# Interface edits in an antibody Fv modelled against a GIY-YIG domain protein

A patch of helices and short loops poses a mixed chemical problem for an antibody. Its exposed nonpolar side chains offer surface to bury, but they lie among amides, lysines and backbone groups that need hydrogen-bond partners once water is displaced. The site examined here was such a patch, on a GIY-YIG domain-containing protein from a Calditrichota bacterium. All structures and effects were computed, by predicting each complex and comparing the modelled interfaces, and none was measured.

Target sequence: MQTKKEIKEAYKSLRFRAGIFQIKNTLHERIYLQTTTDLDRAFNADLFKLNAGMHPNKLLQKDWNELGASNFEMTSYDELAVKDTLSPAEIQQELRALLEMHISELKNTEKLVY

Starting Fv: VH: EVQLVESGGGLVQPKGSLKLSCAASGFTFSKRWMNWVRQAPGKGLEWVARIINKDNNYVTYYADSVKDRFTISRDDSQSMLYLQMNNLKTEDTAMYYCVRMDGAYWGQGTSVTVSS VL: DIQMTQSPASLSASVGETVTITCRASGNIDDDLAWFQQKQGKSPQLLVYNANLLEDGVPSRFSGSGSGTQYSLKINSLQPEDFGSYYCQHVDESSITFGGGTKLEIK

A model of the two together, with the target as the first chain:
């Protein structure tokens, strides 16, 4: 019979996959990267905002309106290795650092970025 | 220049009906999601209804306070947004605003007064 | 449904002061929050979207901050044209929720 501590530890290990997701304009070869705490559901909020015309990235929103959803690909870009001891705030700090690293790499290789 | 111009407000008795219009210009209306938002005298802002675009099947959403009494609709060929208001109540008294989904553009509003 | 609790309901301040208005959500809204200004007799105007991004044409003395369930609008060096009402807003797939509003009066 599992103890209450063992049940709590198992629940903590069922964390969602945190990482970086990508929205790629396949026509112009331009990449949008953003953090998520749940890669398996990464696009729901952004897809809603894009369809609603209220995405915070104005250039991405403009291209979405002009080209339509079929010219974009939405994929996982990287996954953050999350330690059980990280707080929600620490996870956000790690995600921002990971995002910054990837954006810098794209710019250093002269890729188009949103 | 983006413009949203509401019309059709006025004085109406309880249980009566009224239809509001909003004329849109300066943007591709048919691609935009639209909302109605109202403001009772001296009170805050209250969302009323939303209609999405043709590409997403014109799905509509309503605040609980107006559900089954109000109907939001649009005519993309004329760039018009509508709000049909039936079975009106005194608590429906407000300034009604036509608002684009991104919140960046609001009309000047049209006043509705429901009073016996 | 997410509820938005805005405070204070009213606020008086002098020109040149810094003021802060807060908005608390009943659950995590992931920075999906906007701030609006409404001057008396006028329609609302968008100030801030996505919690901390300024709308084009909005003076830099306005700034938004916060995360999770707690968000703030800060107005540095208050000007006479800043008086009016302020509202926070959260948008989701099926609805829009506004805070109760803050009336800012300039002394």
């Amino acid at each position: 019979m599992q103890t209450k501590k063992e049940i709590k530890e198992a629940y903590k290990s069922l964390r969602f996959r945190a990482g970086i997701f990508q929205i790629k304009n396949t026509l112009h070869e331009r990449i949008y990267l953003q953090t998520t705490t749940d890669l398996d559901r990464a696009f729901n909020a952004d897809l809603f905002k894009l369809n609603a015309g209220m995405h915070p990235n104005k250039l991405l929103q403009k291209d979405w309106n002009e080209l339509g959803a079929s010219n974009f690909e939405m994929t996982s870009y990287d996954e953050l290795a999350v330690k059980d001891t990280l707080s929600p705030a620490e996870i956000q700090q790690e995600l921002r650092a990971l995002l910054e690293m990837h954006i810098s790499e794209l710019k250093n290789t002269e890729k188009l970025v949103y | 220049e983006v413009q949203l111009v509401e019309s059709g407000g006025g004085l109406v008795q309880p249980k009566g009906s009224l239809k509001l219009s909003c004329a849109a210009s300066g943007f591709t209306f048919s691609k935009r999601w639209m909302n109605w938002v109202r403001q009772a005298p001296g009170k805050g802002l209250e969302w009323v209804a939303r209609i999405i675009n043709k590409d997403n099947n014109y799905v509509t959403y309503y605040a609980d306070s107006v559900k089954d009494r109000f109907t939001i609709s649009r005519d993309d060929s004329q760039s018009m947004l509508y709000l049909q208001m039936n079975n009106l109540k005194t608590e429906d008294t407000a300034m009604y605003y036509c608002v684009r989904m991104d919140g960046a553009y609001w009309g000047q509003g049209t006043s509705v007064t429901v009073s016996s | 449904d997410i509820q938005m609790t805005q405070s204070p309901a009213s606020l008086s301040a002098s020109v040149g002061e810094t003021v802060t208005i807060t908005c608390r959500a009943s659950g995590n809204i992931d920075d999906d929050l906007a701030w609006f200004q409404q001057k008396q007799g006028k329609s609302p105007q968008l100030l801030v979207y996505n919690a901390n991004l300024l709308e084009d044409g909005v003076p830099s003395r306005f700034s938004g901050s916060g995360s999770g369930t707690q968000y703030s609008l800060k107005i540095n060096s208050l000007q006479p044209e800043d008086f009016g009402s302020y509202y926070c807003q959260h948008v989701d797939e099926s609805s829009i929720t506004f805070g109760g509003g803050t009336k800012l009066e300039i002394k």

Numbering is sequential along each chain and follows no antibody scheme. Antibody residues are labelled VH or VL, and unlabelled residues belong to the target. The site comprised helical residues, including Phe48, Lys49, Asn51, Ala52, Lys58, Trp64 and Asn65, and loops containing Gly53 to His55 and Gly68 to Ser70. Each variant was compared with the parent, meaning the leading design at that point, and its edits were discarded unless stated otherwise.

## VH A104R

VH Ala104, in CDR-H3, had no consistent contact with the target. Its replacement by arginine was predicted to be severely damaging. The variant could not be placed reliably on the target, and the alanine's lack of contacts left the cause unclear.

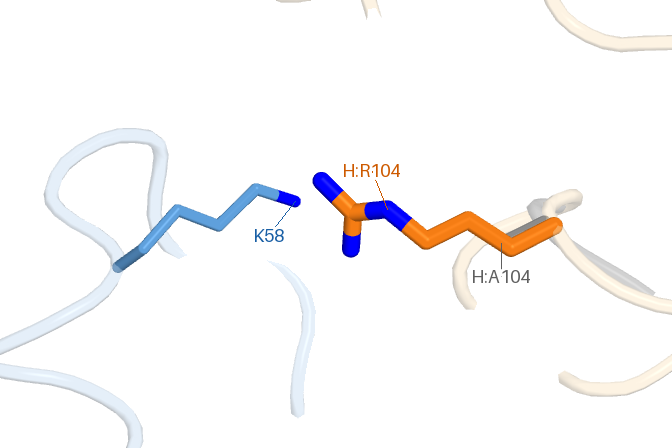
VH A104R is overlaid on the parent's pose near Lys58, with the old side chain gray, the new one orange and target residues blue. Throughout, dashed lines are the polar contacts of just the one model drawn; the discussion ignores those that don't recur across predictions.

## VH R32Y

In CDR-H1, VH Arg32 donated a hydrogen bond to the backbone of Gly53. With tyrosine there, predicted binding was greatly reduced. No dependable complex emerged, possibly because a rigid phenol could not reproduce the reach and multiple donors of arginine.

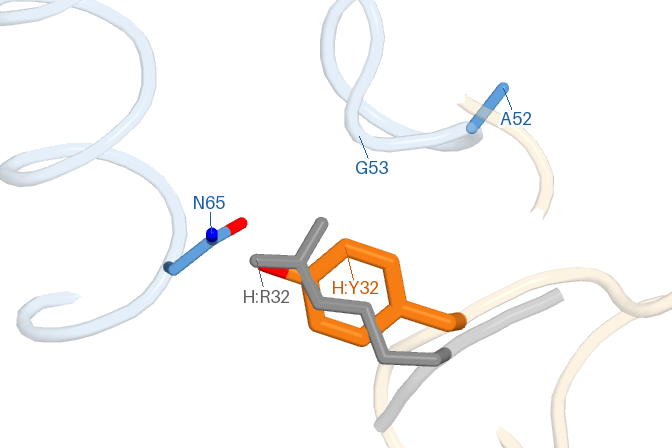
VH R32Y is overlaid on the parent's pose beside Ala52, Gly53 and Asn65.

## VH D102Y + VL D92E

VH Asp102 in CDR-H3 lay against Met54, while VL Asp92 in CDR-L3 only grazed Phe48. Predicted affinity was far lower for the double variant. Its binding mode was unresolved, and although the aromatic substitution was the more drastic chemically, neither edit was isolated.

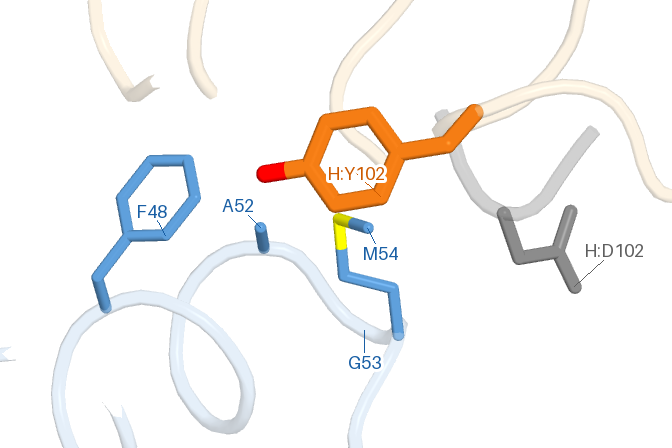
VH D102Y is overlaid on the parent's pose with Phe48, Ala52, Gly53 and Met54.

## VL D32S + VL Y49V

VL Asp32 in CDR-L1 skimmed Lys49 and Met54, and the framework residue VL Tyr49 rested against Pro56 and Lys58. Shortening both side chains was predicted to be tolerated. The serine and valine made only marginal contacts, with Lys49 and Pro56 respectively. However, VL Asn50 gained a hydrogen bond to Lys49 and VL Leu53 met Pro56, which may have compensated.

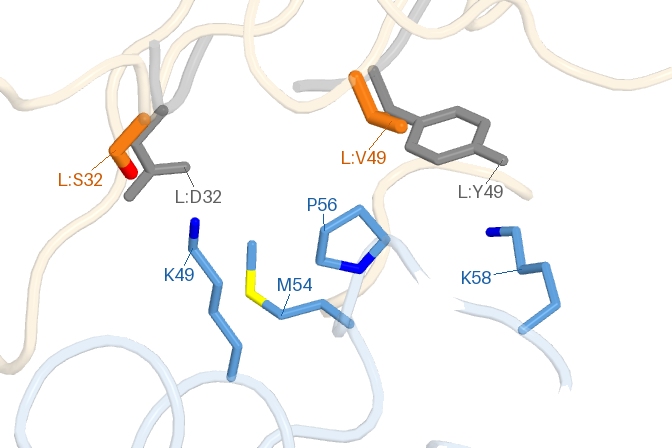
VL Y49V and VL D32S are shown with Lys49, Met54, Pro56 and Lys58.

## VH D102N + VL Y49W

This pair neutralized VH Asp102, next to Met54, and enlarged the VL Tyr49 ring that covered Pro56 and Lys58. Predicted binding was sharply reduced. The model settled on no reliable arrangement, so loss of the charge could not be distinguished from crowding by the indole.

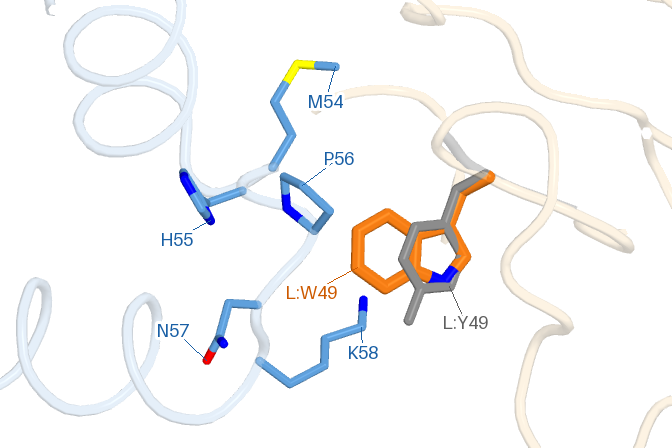
VL Y49W is overlaid on the parent's pose alongside Met54, His55, Pro56, Asn57 and Lys58.

## VL V91W

VL Val91 in CDR-L3 made nonpolar contacts with both Phe48 and Met54. Tryptophan in its place was predicted to be strongly damaging. The complex became uncertain, suggesting that a space suited to valine could not accommodate a bicyclic ring, however hydrophobic.

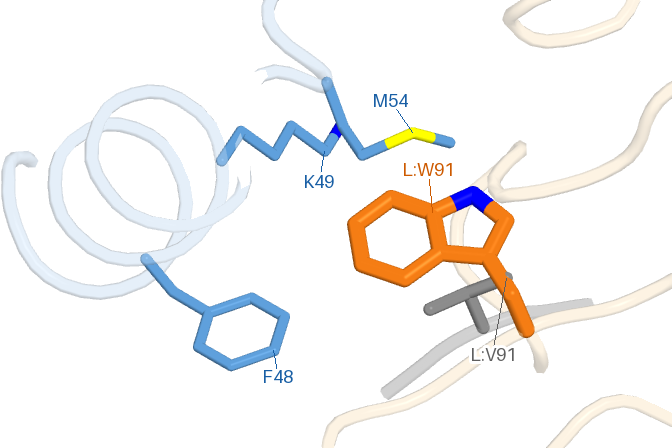
VL V91W is shown with Phe48, Lys49 and Met54.

## VH W33T + VL D92Y

VH Trp33 in CDR-H1 spanned Phe48, Asn51 and Ala52 and hydrogen-bonded to the Asn51 backbone, whereas VL Asp92 lay at the fringe of Phe48. Together, the edits gave a much lower predicted affinity. No credible pose remained. Removal of the broad indole surface was a plausible cause, although the added tyrosine could have contributed.

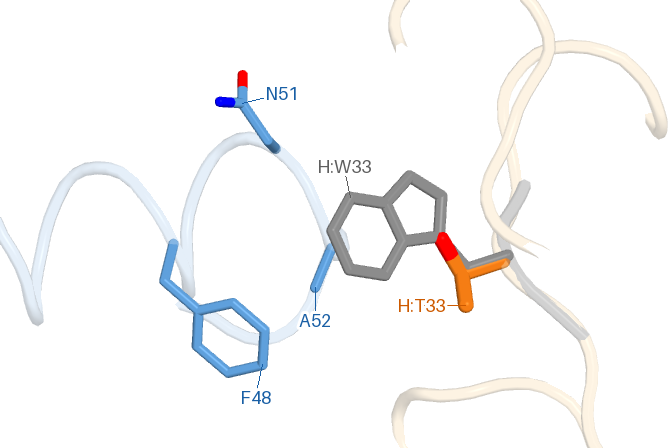
VH W33T is overlaid on the parent's pose against Phe48, Asn51 and Ala52.

## VL D32L

Leucine replaced VL Asp32, which had only glancing contact with Lys49 and Met54. Predicted binding was essentially unchanged. The leucine settled against Phe48 and Lys49, but VL Tyr49 lost its contact with Lys58, so the gain and loss may have cancelled.

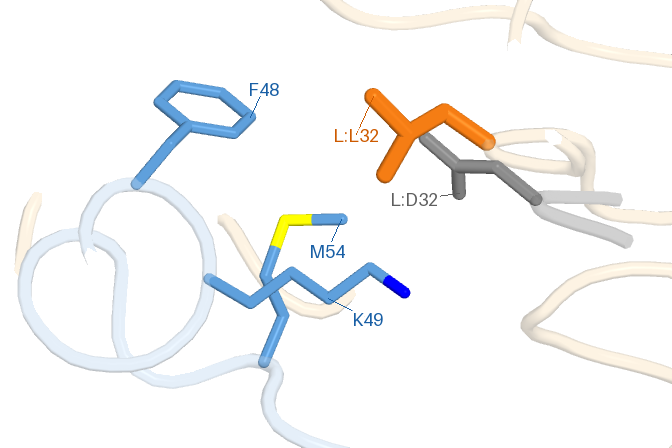
VL D32L is shown among Phe48, Lys49 and Met54.

## VH R32Y + VL V91T

These edits altered VH Arg32, the donor to the Gly53 backbone, and VL Val91, which touched Phe48 and Met54. The combination was predicted to be damaging. The tyrosine lay against Gly53 and hydrogen-bonded to Asn65, while the threonine kept Met54 but lost Phe48. Those two lost interactions, with the Gly53 backbone and the Phe48 ring, may have outweighed the new ones. The contacts did not explain why R32Y alone had fared worse still.

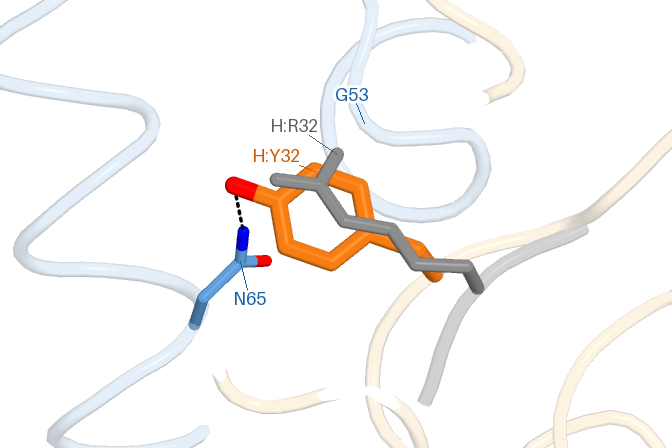
VH R32Y is shown with Gly53 and Asn65.

## VH K31D + VH A104R

VH Lys31 in CDR-H1 hydrogen-bonded to the Asn65 backbone, and VH Ala104 made no steady contact. The two substitutions together were predicted to be advantageous, and this variant became the parent.

The Fv adopted a different pose. VH Asp31 nestled against Gly68, Ala69 and Ser70, hydrogen-bonding to the backbone of the last two and to the Ser70 side chain. VH Arg104 bonded to the Gly53 backbone and also touched Asn65. VH Arg32 now engaged the backbones of Trp64 and Asn65, and VH Arg100 that of Asn65. In exchange, VH Trp33 lost its Asn51 hydrogen bond and Ala52 contact, and VH Met101 left Met54.

A carboxylate suits a loop presenting backbone NH groups and a hydroxyl, while arginines suit exposed carbonyls. Because A104R alone had been damaging, its effect evidently depended on VH position 31, but K31D was never examined by itself.

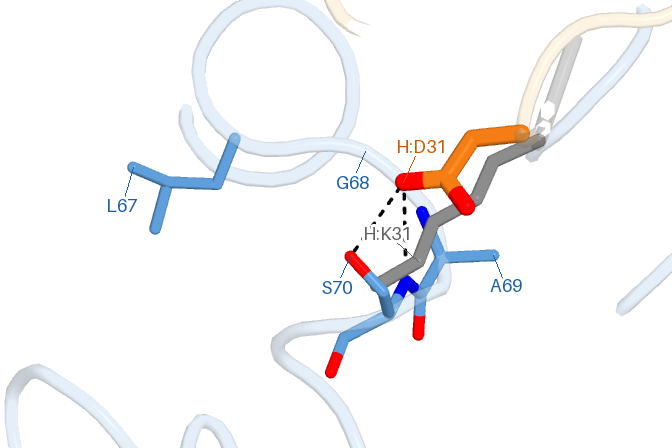
VH K31D is shown with Leu67, Gly68, Ala69 and Ser70, with the previous binder overlaid on the new pose.

## VH M101H

In the new parent, VH Met101 of CDR-H3 lay across Phe48, Asn51 and Ala52. Histidine lowered predicted affinity markedly. The variant had no well-defined pose, probably because a rigid, polar imidazole fitted this largely nonpolar surface less well than a flexible thioether.

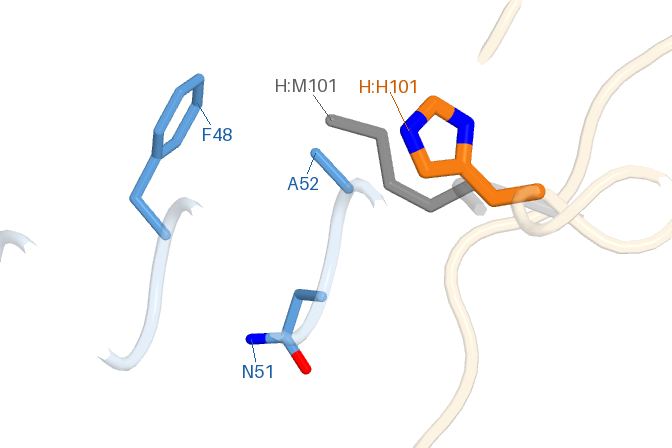
VH M101H is shown with Phe48, Asn51 and Ala52.

## VH D102N + VL D92F

VH Asp102 now shared a main-chain hydrogen bond with Asn51, and VL Asp92 still only brushed Phe48. Replacing both was predicted to be highly damaging. No trustworthy complex was obtained. Asparagine could in principle make the same main-chain bond, so the parent's contacts did not account for the result.

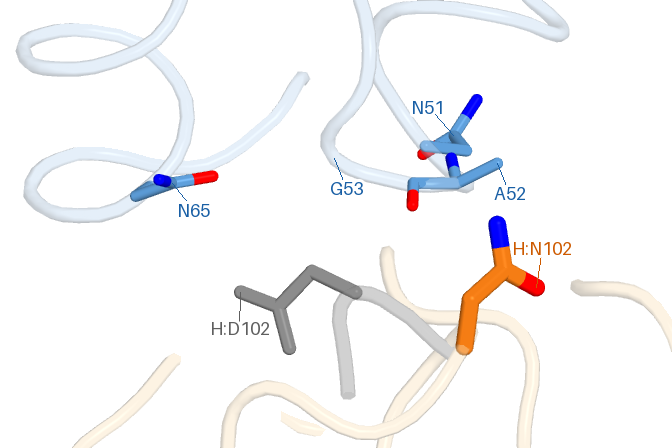
VH D102N is overlaid on the parent's pose near Asn51, Ala52, Gly53 and Asn65.

## VH D31S + VL Y49D

VH Asp31 held the Gly68 to Ser70 loop, while VL Tyr49 only skirted Gly53, Met54, His55 and Lys58. Predicted binding was reduced in this variant. The serine found no steady partner, and the new aspartate just reached Lys58. As the Fv moved, VH Arg32 and VH Arg100 lost their backbone hydrogen bonds, while VH Trp33 and VH Met101 regained their starting contacts. This partial reversion was consistent with VH Asp31 anchoring the newer pose, though the VL edit could also have mattered.

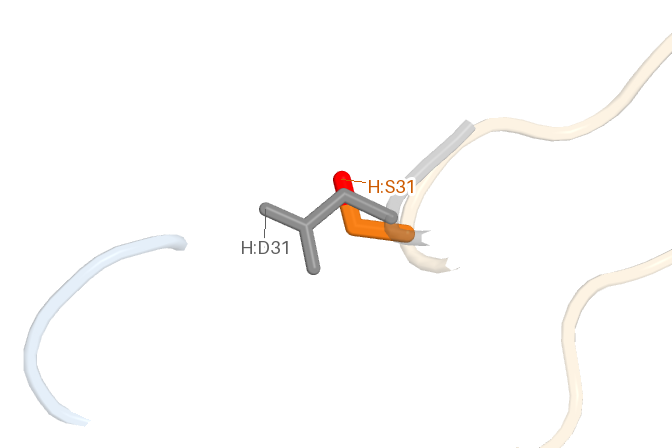
VH D31S is shown with the previous binder overlaid on the new pose and no target residue near enough to draw.

## VL D32L in the VH K31D + VH A104R background

In this parent, VL Asp32 sat directly against Met54. Predicted affinity was higher with leucine, and the edit was carried forward. The leucine kept that contact and VL Val91 also reached Met54, although VH Met101 lost Phe48. Covering methionine with hydrocarbon probably avoided the cost of desolvating a carboxylate. The same edit had been neutral earlier, so its value appeared to depend on the pose.

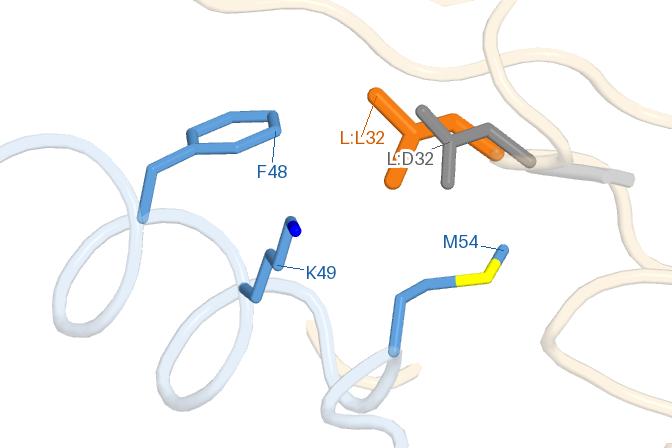
VL D32L is shown with Phe48, Lys49 and Met54.

## VH R32G + VL D92I

VH Arg32 bonded to the backbones of Trp64 and Asn65, and VL Asp92 remained peripheral to Phe48. Predicted binding fell steeply with these edits. Glycine made no lasting contact and isoleucine stayed marginal, although VH Met101 recovered Phe48. Loss of the arginine's hydrogen bonds was the likeliest explanation, but it was not tested separately.

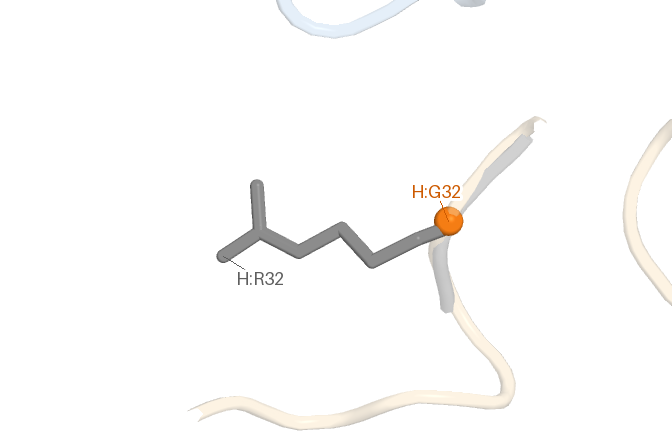
VH R32G is shown with the previous binder overlaid on the new pose and no target residue within drawing range.

## VH N56Q + VL V91P

VH Asn56 in CDR-H2 had no regular partner, and VL Val91 touched Phe48 and Met54. Predicted binding was improved, and both edits passed into the next parent. The glutamine made slight contact with Leu47, and proline preserved both of the valine's contacts. VH Met101 regained Phe48 and the main-chain bond between VH Asp102 and Asn51 was present again, while VH Arg104 drew away from Asn65. Proline may have stiffened CDR-L3 while keeping a compact nonpolar surface, but the credit could not be assigned to either edit.

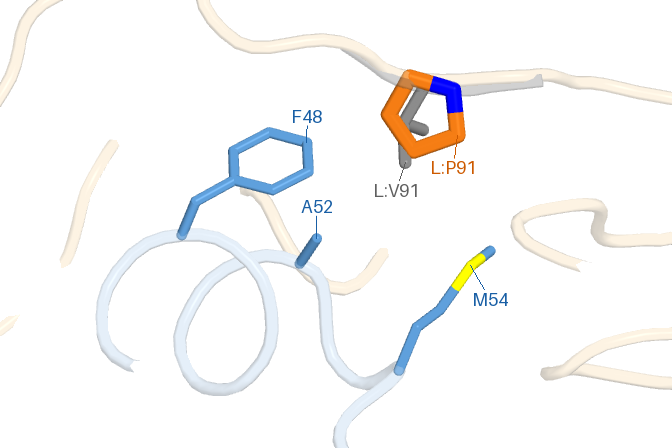
VL V91P is shown with Phe48, Ala52 and Met54.

## VH D31E + VH D102K

VH Asp31 gripped the Gly68 to Ser70 loop, and VH Asp102 bonded through its main chain to Asn51. Lengthening the first and reversing the charge of the second was predicted to be very damaging. The pose could no longer be determined. An extra methylene might have misplaced the carboxylate, or lysine might have been unsuitable near the arginines of CDR-H3.

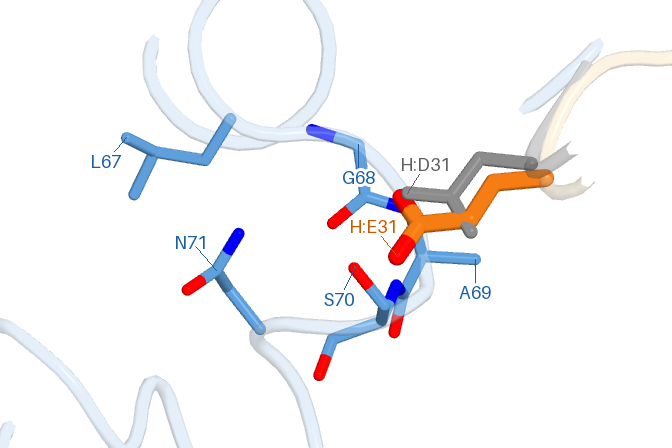
VH D31E is overlaid on the parent's pose with Leu67, Gly68, Ala69, Ser70 and Asn71.

## Final design and requirements of the site

The best design combined VH K31D + VH N56Q + VH A104R + VL D32L + VL V91P. Its interface was modelled with confidence, and its predicted binding was greatly improved over the starting Fv.

Final Fv: VH: EVQLVESGGGLVQPKGSLKLSCAASGFTFSDRWMNWVRQAPGKGLEWVARIINKDQNYVTYYADSVKDRFTISRDDSQSMLYLQMNNLKTEDTAMYYCVRMDGRYWGQGTSVTVSS VL: DIQMTQSPASLSASVGETVTITCRASGNIDDLLAWFQQKQGKSPQLLVYNANLLEDGVPSRFSGSGSGTQYSLKINSLQPEDFGSYYCQHPDESSITFGGGTKLEIK

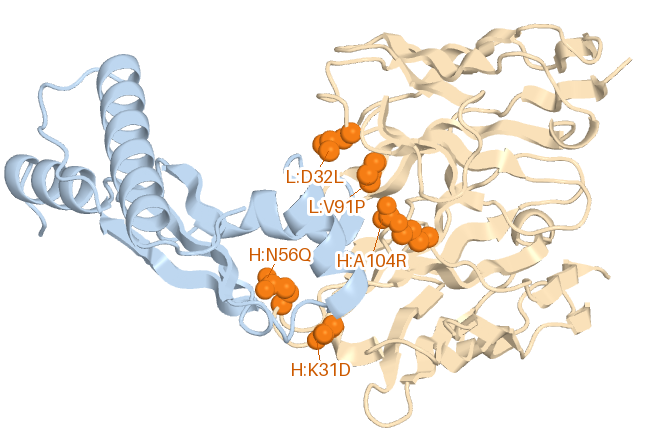
The final complex is shown with the target pale blue, the binder pale orange and side chains differing from the start as orange spheres.

The predictions favored a nonpolar center flanked by hydrogen bonds to the target's backbone. Phe48 and Asn51 were covered by the broad ring of VH Trp33 and the flexible chain of VH Met101, which also reached Ala52. Met54 suited modest aliphatic groups, namely leucine at VL 32 and compact proline at VL 91, the latter also meeting Phe48. At the margins, VL Glu93 touched Phe48, VL Asn50 contacted Met54 and bonded to the His55 backbone, and VL Leu53 lay against Lys58.

On the polar side, the models favored a short carboxylate at VH 31 for the Gly68 to Ser70 loop and arginine at VH 32 for the Trp64 and Asn65 backbone. Arginine at VH 104 was favored only in the company of VH Asp31.

The predictions argued against tryptophan at VL 91, histidine at VH 101 and replacement of VH Arg32. Every variant altering VH Trp33, VH Asp102 or VL Asp92 also fared much worse, though always with a second edit, so the computed results favor retaining these residues without proving each one essential.